User: The target is a thioredoxin from an unclassified Sphingomonas. Its sequence is: MTTTIQSAGADDFNRLVLSAQGLGLVDFWAPWCGPCRAMAPALEDLAADYAGDCAIIKVDIEAHPDLGKQFNIGSLPTLVLFRDGAEIARVIGNKSRTQLAALLDENL

The starting minibinder is: DNSENLFLAADKEEAEKFIEEAKEFAKEENFTLEKVELIEGSEDSEYPYRVYFLAEDSDFFEYFFYYYNYQ

Predicted structure:
Amino acid sequence: MTTTIQSAGADDFNRLVLSAQGLGLVDFWAPWCGPCRAMAPALEDLAADYAGDCAIIKVDIEAHPDLGKQFNIGSLPTLVLFRDGAEIARVIGNKSRTQLAALLDENL
Amino acid sequence: DNSENLFLAADKEEAEKFIEEAKEFAKEENFTLEKVELIEGSEDSEYPYRVYFLAEDSDFFEYFFYYYNYQ
Repeated sequence: MTTTIQSAGADDFNRLVLSAQGLGLVDFWAPWCGPCRAMAPALEDLAADYAGDCAIIKVDIEAHPDLGKQFNIGSLPTLVLFRDGAEIARVIGNKSRTQLAALLDENL
Repeated sequence: DNSENLFLAADKEEAEKFIEEAKEFAKEENFTLEKVELIEGSEDSEYPYRVYFLAEDSDFFEYFFYYYNYQ
């Protein structure tokens, strides 16, 4: 089974995140962010392992700086956990797969 | 576990102030910053002033950003 992490921009962020039911983990990143790229394999694993339980969405804040401002993203990577469109947690700096899995498990 | 972060500064002055405050906070709170580096990106970037941090403790950034934002 192939699980794809979706990218969101200004036109679809509301649909993919704010109007979605359940858990969504949003990775705010940029192409020039080395730590962001280093975390990508962990996010792919989580997307597969938590399919049906938590959506994983990426937002490139270089391409969508208004989203970065809207959510007060002051550093990269920053991950924000939403439940039913409301922010319930955020994580600053890259984290291991195990750390991110623990965050999701606490909020299932 | 160590952790990495890129702080997004509005300008070079903010980047330099952030570096100074991060080093002082790390010393006072007994955290280790392995590397701190000011990076200037493309002039066309929405975020041209960035500070790279490598901290030995993955919790450093949550503590420091709380301190920095609420001082």

What is the site like?

Advisor: It is mostly loops, including target Trp32 and Cys33, Gly74 to Pro77, and Gly93 to Lys95. The binder's first strand forms backbone hydrogen bonds with target Gly74, Leu76 and Asn94. Every structure and outcome here is computed, and nothing is measured.

User: The first round is Arg50Tyr. Binder Arg50 rests against target Trp32. Is the variant tighter or looser than the reference, our best design so far?

Advisor: Looser, by prediction. Tyr50 still meets Trp32, and binder Tyr47 gains a hydrogen bond to target Ile61's backbone. The contacts don't explain the decline, though arginine's positive charge may suit the tryptophan ring.

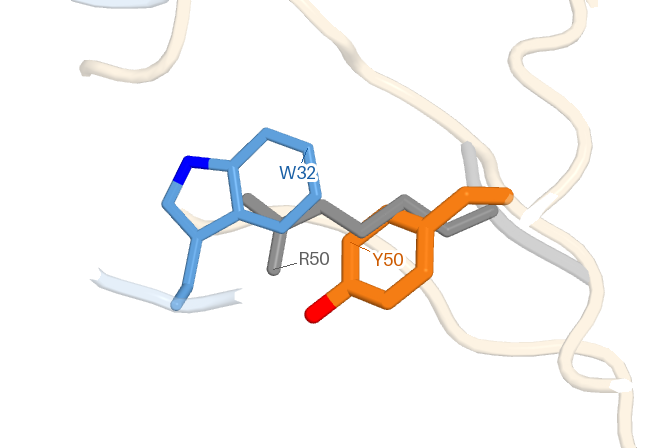
Arg50Tyr beside target Trp32, with the old side chain gray, the new one orange and target residues blue. Each close-up shows one of several predicted models, with close polar atoms joined by dashes; only those that persist from model to model count as bonds in the text.

User: Next is Glu62Asn. Binder Glu62 contacts target Ile92, hydrogen-bonds to its backbone and forms a salt bridge with Lys95. Would skipping this mean missing a better binder?

Advisor: No, predicted binding is about the same. Asn62 loses the salt bridge but bonds to the backbones of target Arg90 and Ile92, which may compensate.

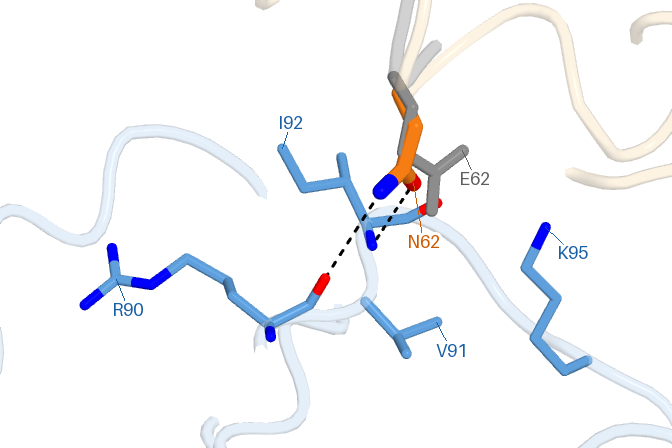
Glu62Asn with target Arg90, Val91, Ile92 and Lys95.

User: Glu4Tyr + Glu62Val changes that residue along with binder Glu4, which touches target Pro35 and hydrogen-bonds to Asn94. Does it bind less well?

Advisor: Yes, far less well in the prediction, with no reliable bound arrangement. Both positions lose a hydrogen-bonding carboxylate, and the blame can't be divided.

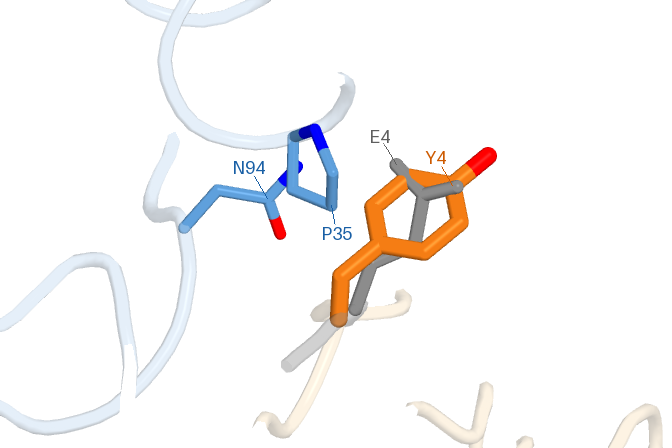
Glu4Tyr, overlaid on the earlier pose, near target Pro35 and Asn94.

User: Binder Glu46 lies against target Glu62 and Pro65, and binder Phe65 against Ser75 and Ile92. What is the effect of Glu46Arg + Phe65Met?

Advisor: Neutral, as modelled. Arg46 keeps the same contacts, including a backbone hydrogen bond that needs no particular side chain. Met65 only grazes Ile92, and binder Ser3 and Ser58 lose hydrogen bonds, apparently at little net cost.

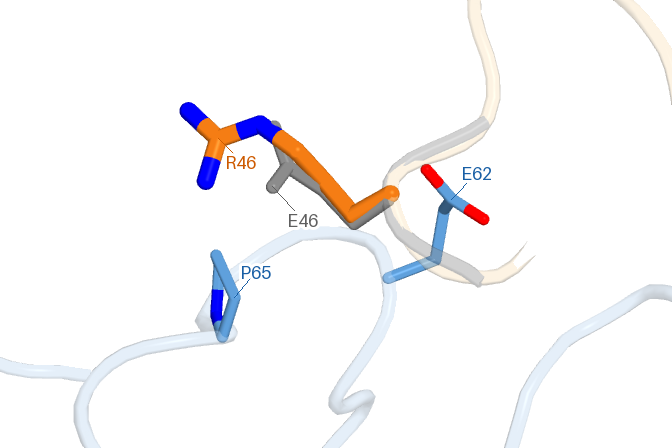
Glu46Arg beside target Glu62 and Pro65.

User: Leu6Gln + Glu62Ala alters binder Glu62, by target Ile92 and Lys95, and Leu6, which covers Trp32, Cys33 and Pro35 and pairs with Leu76's backbone. Tighter or looser?

Advisor: Predicted to be far looser, and no dependable pose emerges. A polar amide probably suits that hydrophobic patch poorly, but Ala62 also gives up polar contacts, so either could be responsible.

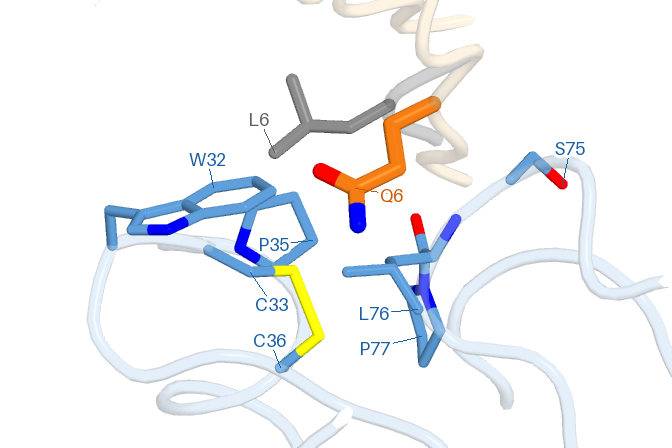
Leu6Gln, overlaid on the earlier pose, near target Trp32, Cys33, Pro35 and Leu76.

User: Ser3Gly + Leu6Val changes the same leucine and binder Ser3, which hydrogen-bonds to target Asn94. Would dropping it forfeit an improvement?

Advisor: No, computed binding is about level. Gly3 just brushes Asn94, while Val6 keeps Pro35 and the Leu76 backbone bond but leaves Trp32 and Cys33. Ser3's bonds seem dispensable.

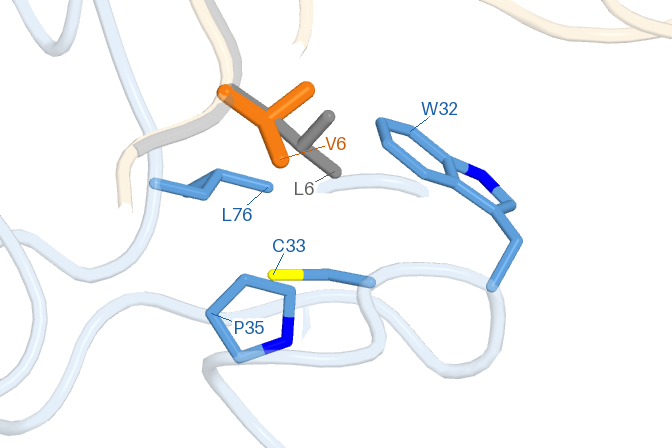
Leu6Val with target Trp32, Cys33, Pro35 and Leu76.

User: Binder Asn5 hydrogen-bonds to target Ser75 and Leu76's backbone, and sits against Gly93. Does Asn5Ala bind less well?

Advisor: No, it is predicted to bind better and becomes the reference. Ala5 lightly touches Pro35, Leu76 and Gly93, while binder Phe61 gains Gly93 and Leu6 loses Pro35. Asparagine's bonds may not repay the cost of shedding water here.

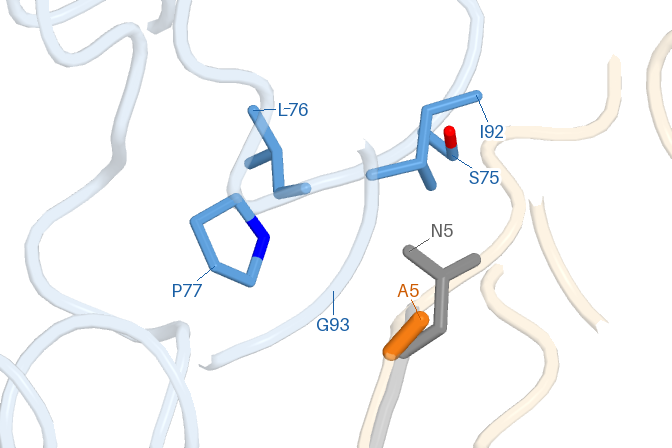
Asn5Ala among target Ser75, Leu76, Ile92 and Gly93.

User: Binder Leu6 now contacts target Trp32 and Cys33, and Arg50 contacts Trp32. What is the effect of Leu6Val + Arg50Tyr?

Advisor: Negative, by prediction. Val6 touches Trp32 and Leu76, and Tyr50 stays on Trp32. The tyrosine is the likelier cause, since it fares poorly alone.

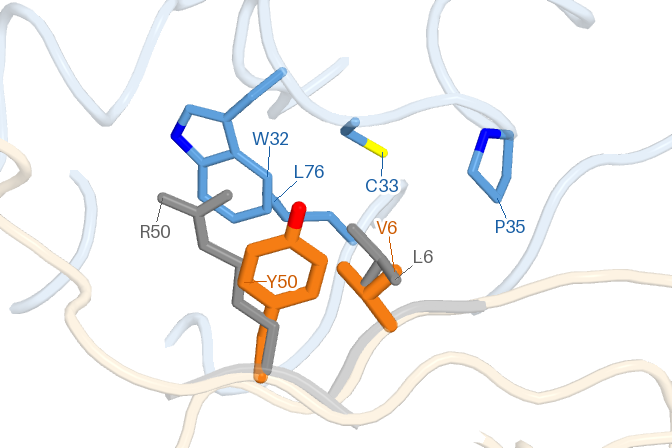
Leu6Val + Arg50Tyr around target Trp32, Cys33, Pro35 and Leu76.

User: Is Leu6Ile, on that same patch, tighter or looser?

Advisor: Neither, as predicted affinity about matches the reference. Ile6 covers target Trp32, Cys33 and Pro35 and keeps the Leu76 backbone bond. Similar aliphatic shapes seem to serve equally well.

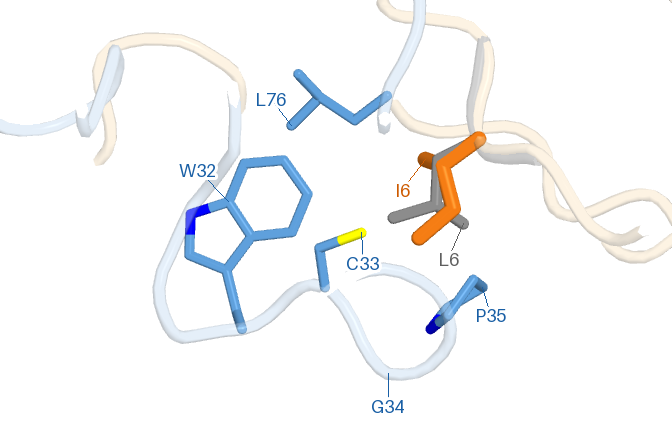
Leu6Ile against target Trp32, Cys33, Pro35 and Leu76.

User: Binder Phe7 only skims target Gly74 and Ser75. Would passing over Phe7Ser mean missing a better binder?

Advisor: No, it is expected to bind about the same. Ser7 adds a hydrogen bond to Ser75 without a net gain, suggesting that the ring contributes little in this design.

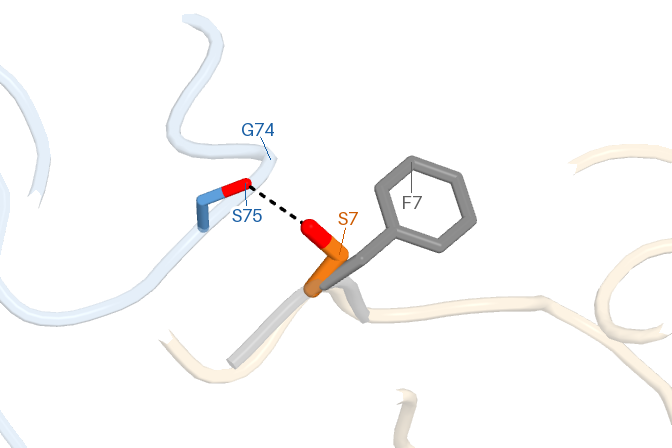
Phe7Ser beside target Gly74 and Ser75.

User: Ala5Val + Phe7Met changes that phenylalanine and binder Ala5, which brushes target Pro35, Leu76 and Gly93. Does it bind less well?

Advisor: No, the prediction is better, and both replacements enter the reference. Val5 settles against Gly93, Met7 grazes Gly74 and Ser75, and binder Gln71 now meets target Asn72. Valine may fill the space better and favors strands, but this round can't apportion credit.

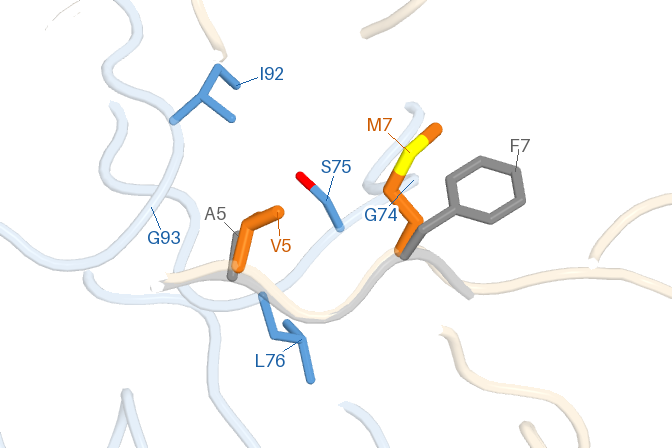
Ala5Val + Phe7Met with target Gly74, Ser75, Leu76, Ile92 and Gly93.

User: What is the effect of Met7Phe, given binder Met7's light touch on target Gly74 and Ser75?

Advisor: Strongly negative in the model. Phe7 touches them just as lightly, and binder Gln71 loses target Asn72. Local contacts don't explain so large a drop. Since Val5 stays, methionine evidently matters in its company, perhaps by packing more flexibly within the binder.

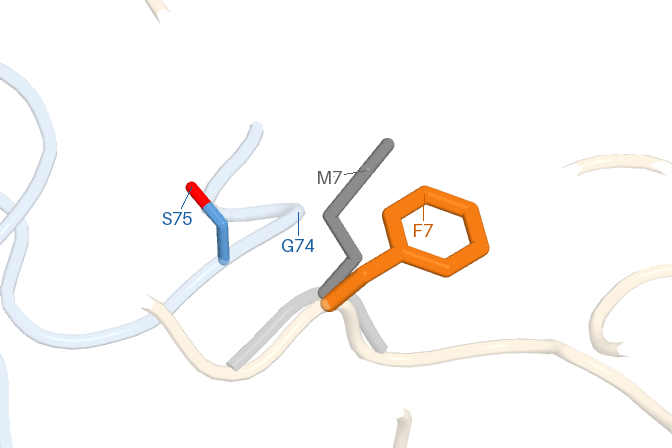
Met7Phe beside target Gly74 and Ser75.

User: Binder Val5 rests on target Gly93. Binder Leu8 contacts Trp32, Gly74, Ser75 and Leu76, and pairs with Gly74's backbone. Is Val5Asn + Leu8Val tighter or looser?

Advisor: Much looser, as computed. Asn5 regains its Ser75 hydrogen bond, while Val8 loses Ser75 but keeps the rest. Asparagine is already disfavored at position 5, and the shorter Val8 may add to the loss.

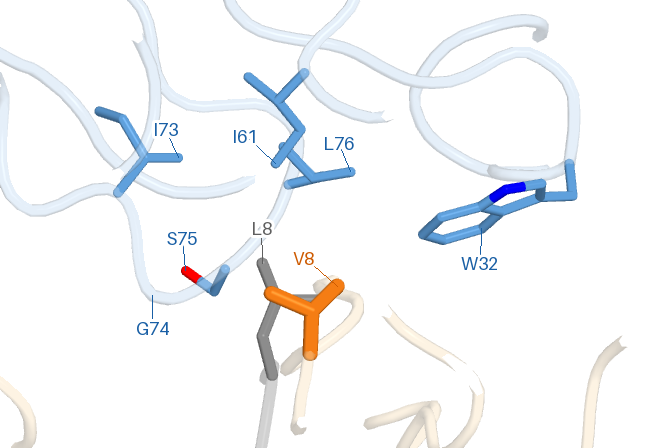
Leu8Val among target Trp32, Gly74, Ser75 and Leu76.

User: Val5Ala changes only the residue on target Gly93. Would leaving it out cost us a better binder?

Advisor: No, predicted binding declines. Ala5 merely brushes Pro35, Leu76 and Gly93, and binder Gln71 loses target Asn72, although Ser3 gains hydrogen bonding to Asn94. With Met7 unchanged, valine earns its own credit, probably through fuller packing.

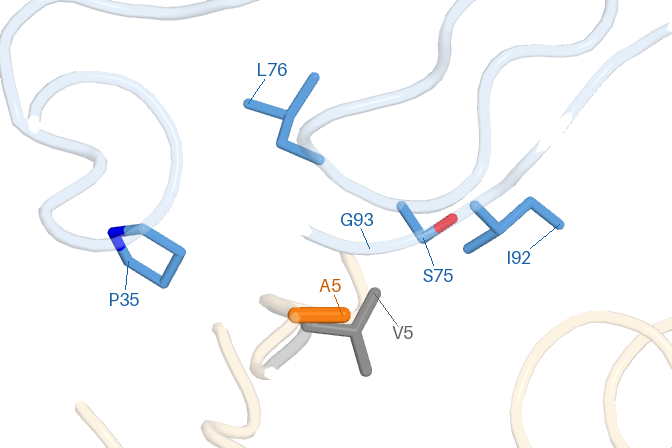
Val5Ala near target Pro35, Leu76 and Gly93.

User: Val5Ala + Arg50Tyr alters the binder's contacts with target Gly93 and Trp32 together. Does it bind less well?

Advisor: Yes, less well by prediction. Ala5 again makes only glancing contact, and Tyr50 remains against Trp32. Each is unfavorable alone, and neither appears to rescue the other.

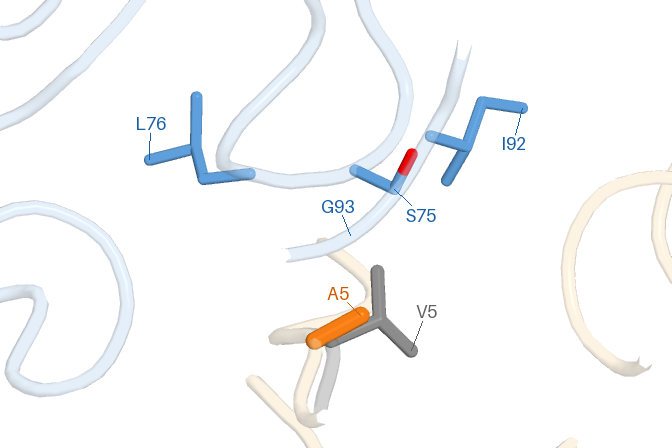
Val5Ala with target Ser75, Leu76, Ile92 and Gly93.

User: And the effect of Val5Tyr, at the same spot over target Gly93?

Advisor: Predicted to be strongly negative. Tyr5 reaches Ser75 and Ile92 as well as Gly93, but binder Phe65 loses Ser75 and Gln71 loses Asn72. The ring probably crowds a space suited to something compact.

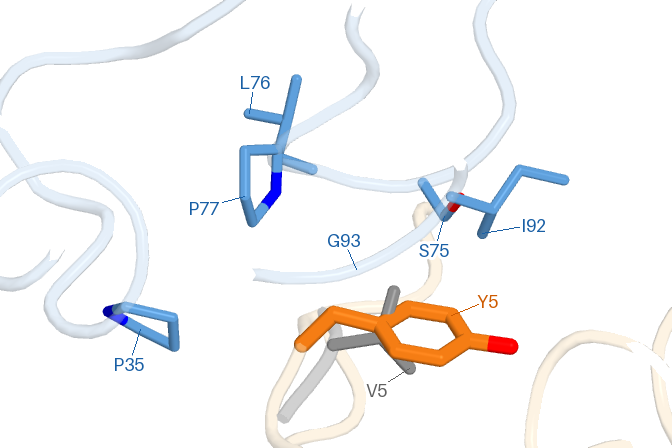
Val5Tyr among target Ser75, Ile92 and Gly93.

User: Binder Leu6 still lies on target Trp32 and Cys33. Is Leu6Val alone tighter or looser?

Advisor: Neither, in the prediction. Val6 shifts to Pro35 and keeps the Leu76 backbone bond, while binder Val5 picks up Ile92. This supports blaming the tyrosine in Leu6Val + Arg50Tyr.

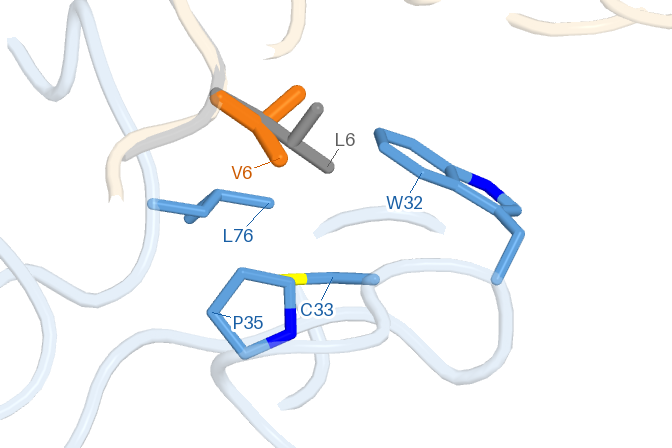
Leu6Val near target Trp32, Cys33, Pro35 and Leu76.

User: Leu8Lys + Ser58Glu changes binder Leu8, between target Trp32 and Gly74 to Leu76, and binder Ser58, whose backbone bonds to Lys95. Would dropping it mean missing a better binder?

Advisor: No, modelled binding falls sharply. Lys8 keeps Trp32 and forms a salt bridge with target Glu62, but loses the Gly74 backbone bond and the packing on that loop. Glu58 keeps the Lys95 bond and adds one to Gln99. Lys8 is the likelier culprit, though it isn't tested alone.

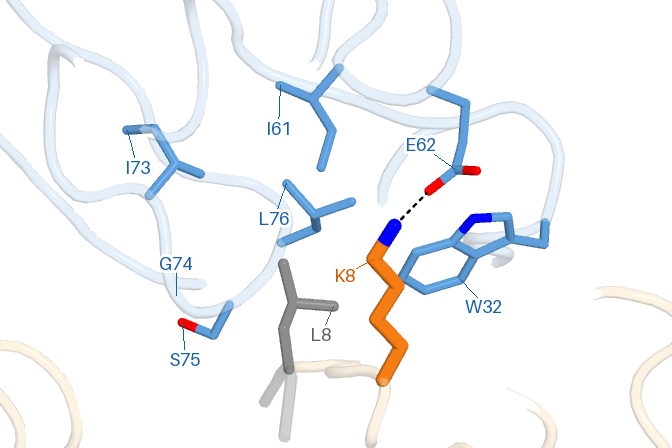
Leu8Lys with target Trp32, Glu62, Gly74, Ser75 and Leu76.

User: Which design is best overall?

Advisor: The one carrying Asn5Val + Phe7Met, predicted to bind far better than the start, with a confidently modelled interface: DNSEVLMLAADKEEAEKFIEEAKEFAKEENFTLEKVELIEGSEDSEYPYRVYFLAEDSDFFEYFFYYYNYQ

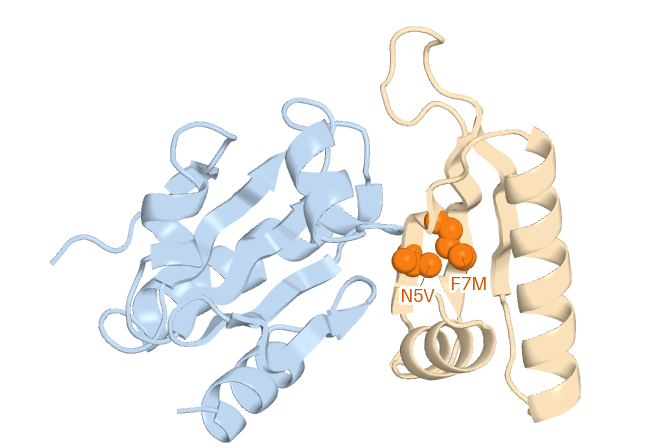
The final complex, with the target pale blue, the binder pale orange and side chains differing from the start as orange spheres.

User: What does this target want from a binder?

Advisor: The predictions favor a strand whose backbone bonds to target Asn94, Leu76 and Gly74 through binder positions 4, 6 and 8. Position 5 prefers a compact hydrophobic side chain over target Gly93, with valine ahead of alanine, and asparagine and tyrosine disfavored. Alongside Val5, position 7 strongly prefers methionine to phenylalanine despite little direct contact.

Binder position 6 accepts leucine, isoleucine or valine, position 50 favors arginine over tyrosine against target Trp32, and position 62 tolerates glutamate or asparagine. Binder Glu4 and Leu8 are safest kept, and glutamine at 6 and valine or alanine at 62 avoided, though that evidence comes only from paired replacements. Extra hydrogen bonds or salt bridges that cost snug packing or backbone pairing are not favored.